Point swaps in a minibinder against a Streptomyces DUF3515 protein

The target is a DUF3515 domain-containing protein from Streptomyces.

Target sequence: MLMAAAGCSSSSDADTGAAVPSPSAKEAAACAALDKALPDSVAGQKRHDPTPDSPLTARWGNGDAEIVLRCGIPRPEEMSDPTLPGVGVEGVDWTVQQRAEGPRFITQYRDPYVELLTGKRYANDASVLQPFGAPIQQAIAKTV

Starting binder: GPPKFVEIRASGNTLYLRDENGHEFTLRYLLIDMEEFLREYRAEPDPPNVLEYFLERVERRRR

This is the structural model for those sequences.
């Protein structure tokens, strides 16, 4: 049997941005709908998408103010950790994982999963999540 | 700037927040009694916003 889990779930390590997910065709269609609904600015940061451009990813800002979205990631193992806090914003529920680089948010109760990697500017701050509520509700169905 | 919360209610391990524009937030954490949390927050003499206070408290509980 292939040990495919690690190699098959990522795009190339050579990219300059977040790894592009590999969701199913149905999940990719939902992610494309999300991409079209995403705002041009988040928390005062302008959207820009480095190469390669993909409807499964989006990026705002740079450095400590950076916000990186990935849509269609596989279910993260962290979702089973009961000691991760949750935050609900604008009808979307997220887990919160503190990192040295800034907080990481992953949607709950929706398929596909959406991940936000945010920089140190957003430490202890979930208001960065507000502009994602309506787009996610519009494009990504709840599973429960 | 951060939202001004006009309603804050605690129940079990969940804090329910509503800002002046009607936007709703919830904060959840299994290791925090939110009624106790809210009492402590309201006793702070110049607290950070409630989400920042919550996440700092969570960080202390997780190590």
């Amino acid at each position: 049997m292939l040990m495919a889990a690690a190699g098959c779930s990522s795009s190339s390590d050579a990219d300059t941005g977040a790894a592009v997910p590999s969701p199913s065709a149905k999940e990719a269609a939902a992610c494309a709908a999300l991409d079209k609904a995403l705002p041009d600015s988040v928390a005062g940061q302008k959207r820009h998408d480095p190469t390669p451009d993909s409807p499964l990813t989006a990026r705002w800002g740079n450095g400590d103010a950076e916000i990186v979205l990935r849509c269609g990631i596989p279910r993260p193992e962290e979702m089973s950790d009961p000691t991760l806090p949750g935050v609900g914003v604008e009808g979307v529920d997220w887990t919160v994982q503190q990192r040295a680089e800034g907080p990481r948010f992953i949607t709950q109760y929706r398929d596909p999963y959406v991940e936000l990697l945010t920089g140190k500017r957003y430490a202890n701050d979930a208001s960065v999540l507000q502009p994602f509520g309506a787009p996610i509700q519009q494009a990504i169905a709840k599973t429960v | 700037g951060p939202p001004k919360f006009v309603e804050i209610r605690a129940s079990g391990n969940t804090l329910y927040l509503r800002d002046e524009n009607g936007h709703e937030f919830t904060l959840r954490y299994l290791l925090i009694d939110m009624e106790e949390f809210l009492r402590e927050y309201r006793a702070e003499p110049d607290p950070p916003n409630v989400l920042e206070y919550f996440l700092e408290r969570v960080e202390r509980r997780r190590r």

Nothing here has been measured: the structures are predictions, and every statement about binding is inferred from them.

1. The first swap is Arg62His, near the end of the binder's second helix. The arginine lies against target Thr83 and Leu84 and hydrogen bonds to both the side chain and backbone of Thr83. By the score, the mutant is level with the start, which remains the incumbent. Histidine finds no lasting contact, and binder Tyr29 loses touch with target Leu84. The arginine's hydrogen bonds apparently add little, perhaps because water can replace them near the end of the chain.

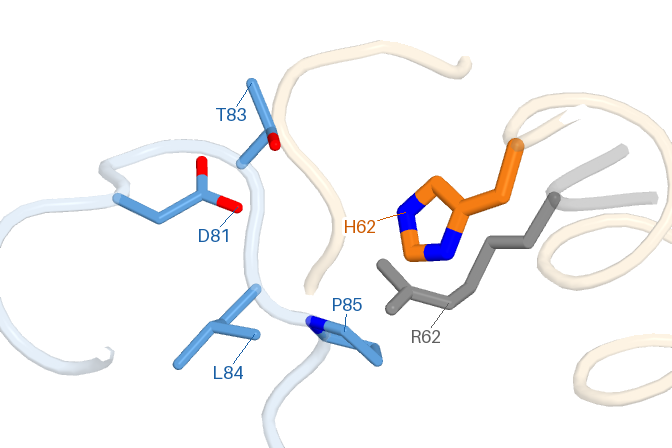
Arg62His is shown near target Asp81, Thr83, Leu84 and Pro85, with the old side chain in gray, the new one in orange and target residues in blue. Here and below, any dashes link polar atoms that lie close in one sampled model; only those that persist from model to model count as bonds in the text.

2. His23Asp changes a residue on the binder's third strand that only grazes target Glu90 and Gln130. Predicted binding is about the same, so the swap is not kept. The aspartate hydrogen bonds to Gln130 but places its negative charge near that of Glu90, while binder Leu30 loses contact with target Pro82. These effects may cancel, or each may simply be small.

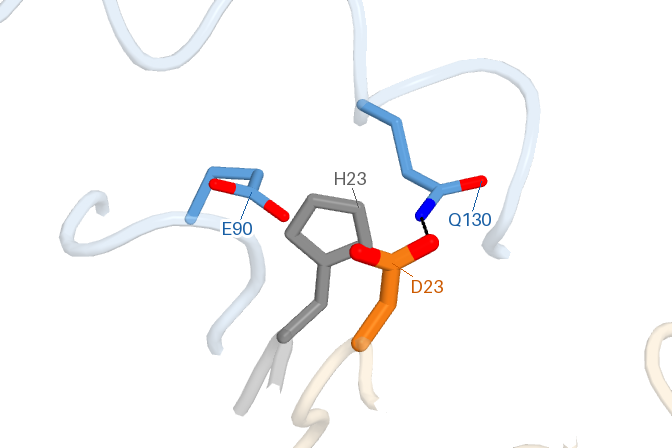
His23Asp is shown with target Glu90 and Gln130.

3. His23Asn replaces the same histidine, at the edge of target Glu90 and Gln130, with a neutral amide. The calculation has no real preference, and the incumbent stays. Asparagine brushes those residues as lightly as histidine does. Taken with the aspartate result, this suggests a peripheral position that accepts various polar side chains.

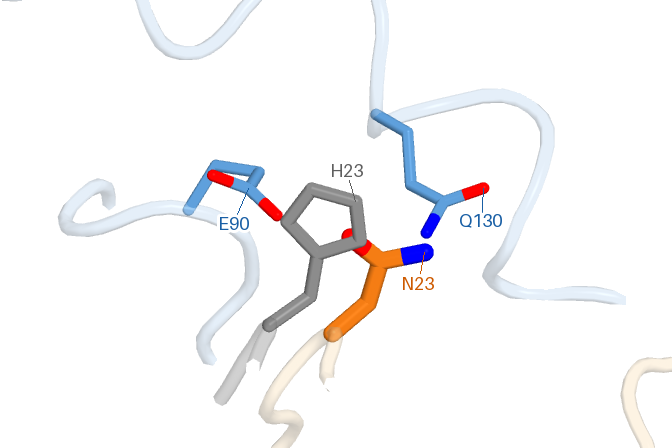
His23Asn appears beside target Glu90 and Gln130.

4. Phe25Tyr adds a hydroxyl to a third-strand ring that rests on target Val89 and Gln130. This swap is predicted to boost binding, and the mutant becomes the incumbent. Tyrosine keeps the Val89 contact and leans on target Ser127 in place of Gln130. Elsewhere, binder Pro2 meets target Asp125, and the backbones of binder Glu24 and Leu55 gain hydrogen bonds to target Glu90 and Gln98, respectively. The benefit may come from a small shift in how the whole binder sits.

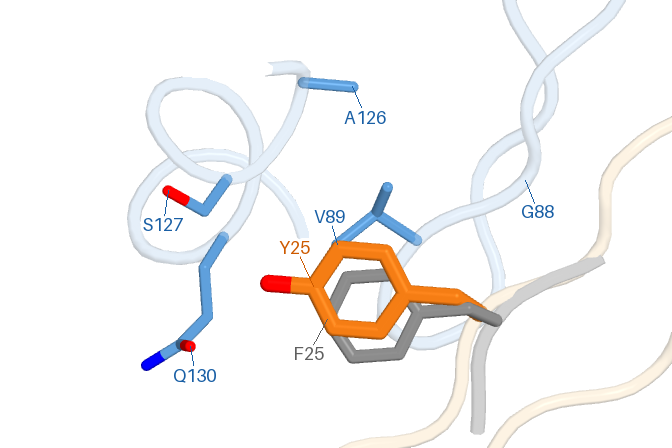
Phe25Tyr is shown among target Val89, Ala126, Ser127 and Gln130.

5. Tyr25Leu exchanges that ring, seated against target Val89 and Ser127, for a branched aliphatic side chain. The modelled interaction holds about steady, and Tyr25 is retained. Leucine contacts target Ala126 instead, binder Leu51 reaches target Asn124, and binder His23 and Glu24 let go of target Glu90. Since leucine matches tyrosine, neither the ring nor its hydroxyl seems essential. The contacts do not clearly explain why phenylalanine trails tyrosine.

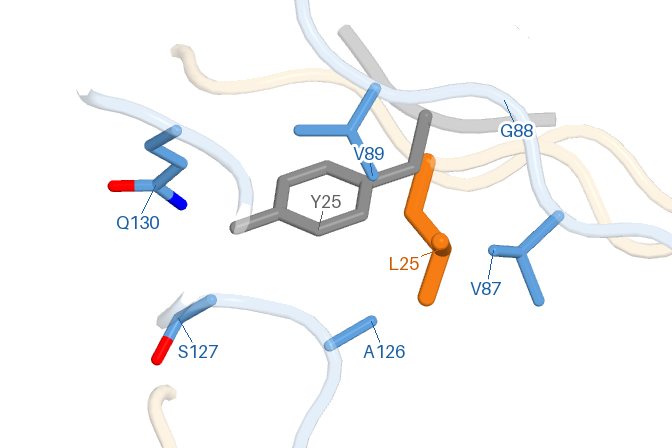
Tyr25Leu is shown with target Val87, Val89, Ala126, Ser127 and Gln130.

6. Leu51Tyr alters the binder's second helix, where the leucine touches target Asp125 and Ala126. The mutant is superior by the score and takes over as the incumbent, now carrying both tyrosines. The new ring spans target Asn124, Asp125 and Ala126, and binder Tyr25 also gains contact with Ala126. A flat ring with a polar tip plausibly suits this partly polar patch, covering more of it than leucine can. The gain comes even though binder His23 and Glu24 lose their contacts with target Glu90.

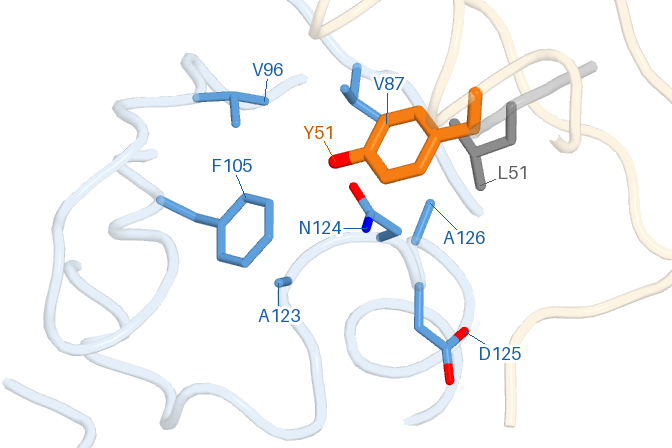
Leu51Tyr is shown with target Val87, Val96, Phe105 and the stretch from Ala123 to Ala126.

7. Arg28Leu removes a charge from the third strand. The arginine forms a salt bridge with target Asp93, lies over target Gly86 and pairs with that glycine backbone to backbone. Expected affinity hardly moves, and the incumbent is unchanged. Leucine preserves only the backbone hydrogen bond. The salt bridge probably contributes little, as is common when the attraction between charges must pay for stripping away their water.

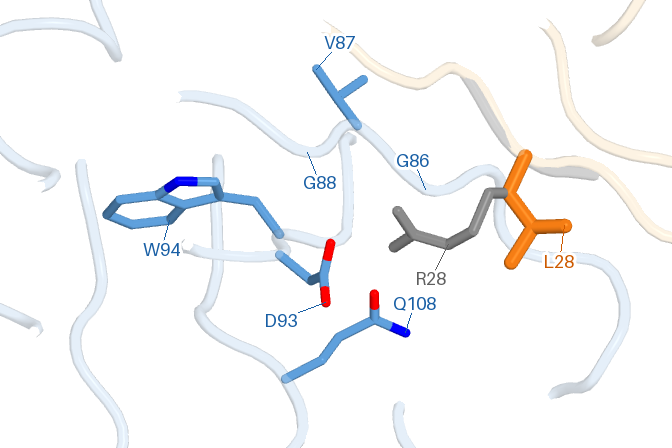
Arg28Leu appears near target Gly86, Asp93 and Gln108.

8. Tyr51Trp enlarges the ring that covers target Asn124, Asp125 and Ala126. The calculation disfavors this mutant, so Tyr51 stays. Tryptophan keeps those neighbors and reaches target Val87 and Val96, while binder Tyr25 gains a hydrogen bond to target Gln130. The contacts alone do not account for the decline. One possibility is that the bulkier indole fits only with some strain.

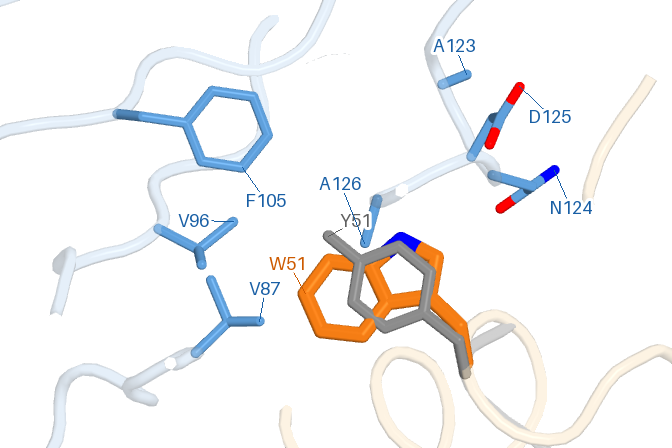
Tyr51Trp is shown with target Val87, Val96, Asn124, Asp125 and Ala126.

9. Arg62Val returns to the end of the second helix. In the incumbent, this arginine makes a salt bridge with target Asp81 and both touches and hydrogen bonds to target Thr83. The two designs are roughly tied by the score, and arginine is kept. Valine has no persistent target partner, and binder Tyr29 loses its hydrogen bond to the Thr83 backbone. As with histidine here, an elaborate polar network appears dispensable.

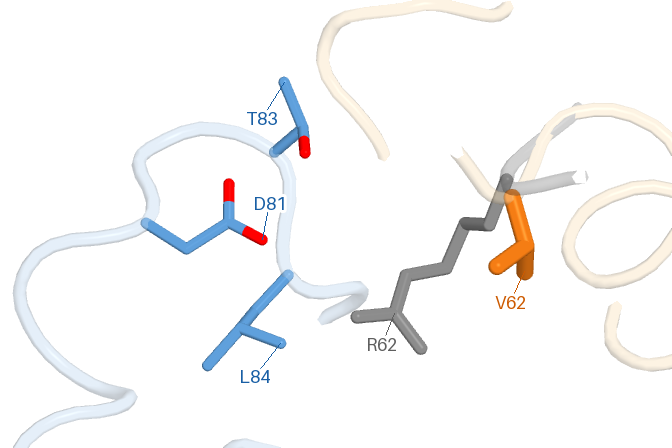
Arg62Val is shown beside target Asp81, Thr83 and Leu84.

10. Glu52Ser shortens a second-helix side chain that leans against target Asn124. No clear change in binding is predicted, and the swap is set aside. Serine still touches Asn124 and adds a hydrogen bond to it, while binder His23 and Glu24 regain their contacts with target Glu90. The new hydrogen bonds may merely replace equally good ones with water.

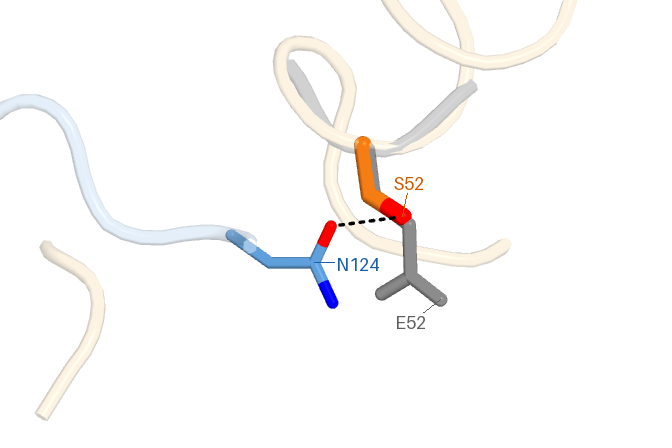
Glu52Ser appears next to target Asn124.

11. Arg28Ser puts a small polar residue in place of the arginine that covers target Gly86 and pairs with target Asp93. The calculation rates it about even with the incumbent, which stays. Like leucine, serine retains just the backbone hydrogen bond to Gly86, and here the contacts of binder His23 and Glu24 with target Glu90 return. With such different side chains tolerated, position 28 probably contributes mainly through its backbone.

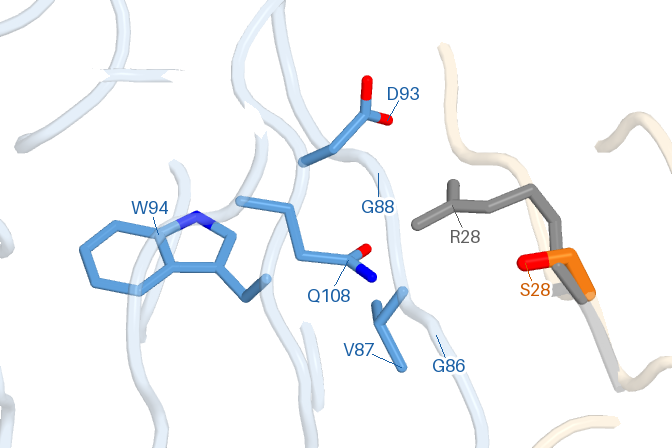
Arg28Ser is shown with target Gly86, Asp93 and Gln108.

12. Phe54Gln replaces a second-helix ring that sits against target Pro85 with a polar amide. The modelled interaction gets much weaker, and Phe54 is kept. Glutamine only skims the proline. Binder Tyr29 and Arg62 both lose hydrogen bonds to the backbone of target Thr83, although binder Tyr25 gains one to target Gln130. Aromatic faces stack well on proline rings, and losing that nonpolar contact is the likely cause, since Arg62Val sheds the same Thr83 bonds without a clear penalty. The phenylalanine may also help hold the binder's helix in place.

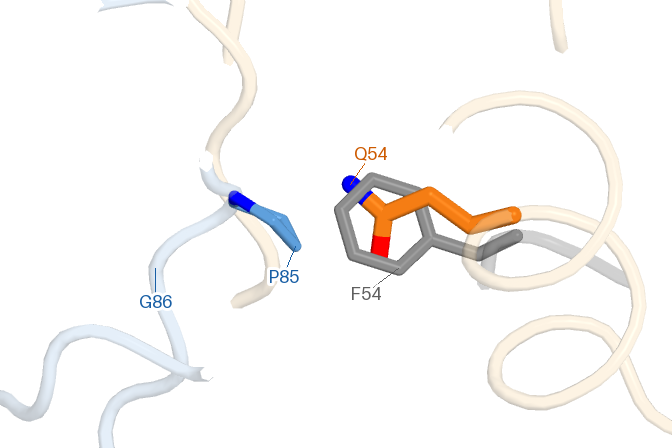
Phe54Gln is shown near target Pro85 and Gly86.

13. Tyr51Arg puts a long, positively charged side chain where the tyrosine lies across target Asn124, Asp125 and Ala126. This is expected to reduce affinity sharply, so the incumbent stands. Arginine gives up those contacts for a hydrogen bond to target Ser127 and forms no salt bridge with Asp125. Binder Pro2, Pro3 and Tyr25 lose target Asp125, Ser127 and Ala126, respectively, while binder Leu55 picks up Asn124. The patch seems to need snug coverage, which a flexible charged chain supplies poorly even with an acid nearby.

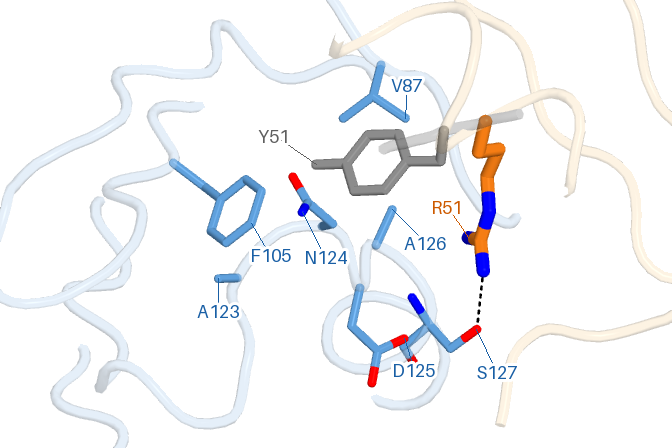
Tyr51Arg is shown with target Asn124, Asp125, Ala126 and Ser127.

14. Glu52Lys reverses the charge of the helix residue that rests on target Asn124. The mutant is neither favored nor disfavored by the calculation, and Glu52 remains. Lysine touches Asn124 much as glutamate does. Acidic, neutral and basic residues all fare alike here, suggesting that this contact is indifferent to charge.

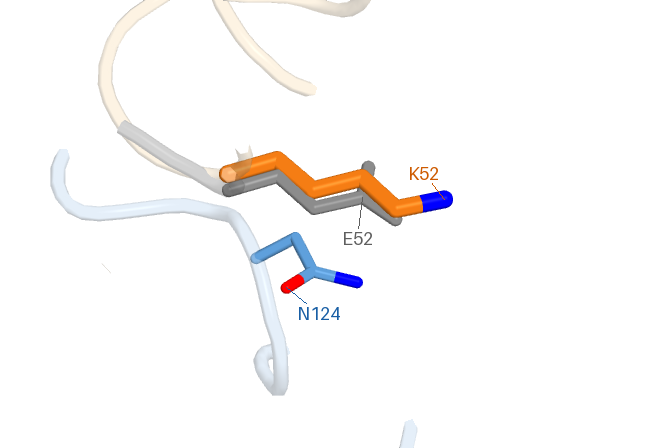
Glu52Lys appears beside target Asn124.

15. Glu24Thr introduces a beta-branched residue into the third strand, where the glutamate makes only glancing contact with target Gly88, Val89 and Glu90. Predicted binding stays about where it is, and the swap is not carried forward. The threonine's backbone hydrogen bonds to Glu90, and binder His23 settles against that same target residue. Threonine generally suits strands, but these Glu90 contacts come and go across the mutants without tracking the outcome, so they probably matter little.

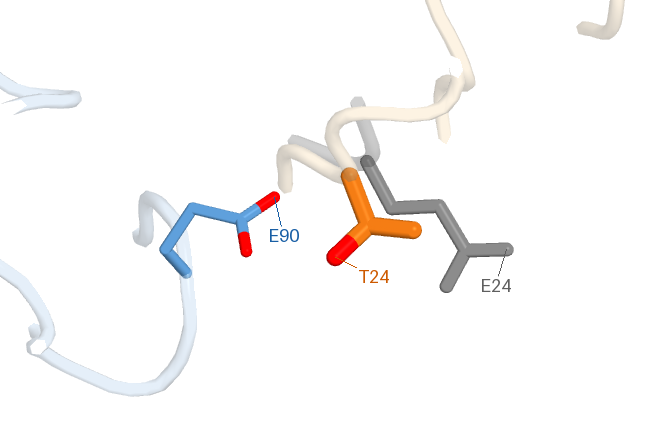
Glu24Thr is shown with target Glu90.

16. Leu31Gly deletes a binder loop side chain that just reaches target Thr83. By the score it is a draw, leaving the incumbent in place. Glycine makes no stable target contact, and binder Tyr29 loses its hydrogen bond to the Thr83 backbone. This is a further hint that the rim around Thr83 bears little of the load.

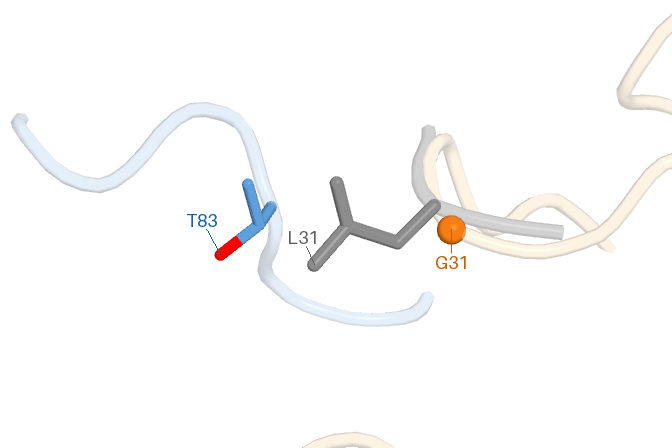
Leu31Gly is shown near target Thr83.

The best design overall is mutant 6, which combines Phe25Tyr and Leu51Tyr and is far superior to the start by the score. Its interface is predicted with confidence.

Final binder: GPPKFVEIRASGNTLYLRDENGHEYTLRYLLIDMEEFLREYRAEPDPPNVYEYFLERVERRRR

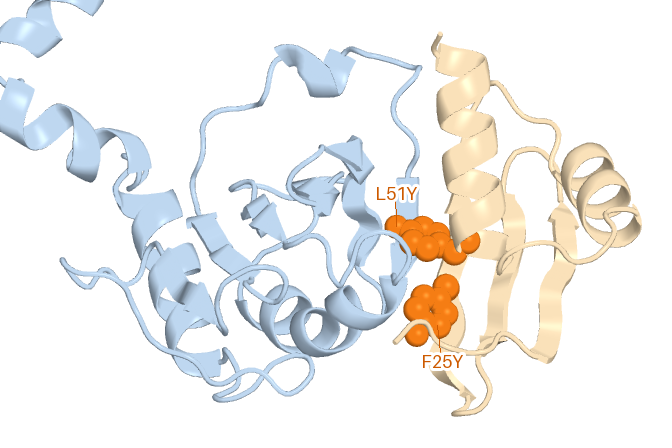
The final complex is shown with the target in pale blue, the binder in pale orange and the side chains from Phe25Tyr and Leu51Tyr as orange spheres.

The predictions favor a binder that lays a strand along target Gly86 to Val89 and covers the neighboring surface with a helix. The backbones of binder Thr26 and Arg28 pair with target Gly88 and Gly86, binder Leu27 covers target Val87, and binder Tyr29 and Val58 meet target Pro85. Of these, only position 28 is varied, and it accepts leucine or serine. At binder position 25, tyrosine is preferred to phenylalanine, with leucine about as good as tyrosine.

The clearest predicted demands fall on the binder's helix. Position 54 appears to need a nonpolar face such as phenylalanine against target Pro85, and position 51 does best with tyrosine across target Asn124 to Ala126. The calculation argues strongly against glutamine at 54 and arginine at 51, and also against enlarging 51 to tryptophan. Binder positions 23, 24, 31, 52 and 62 tolerate the single swaps tried, so the predictions give little reason to chase extra salt bridges or hydrogen bonds at the rim.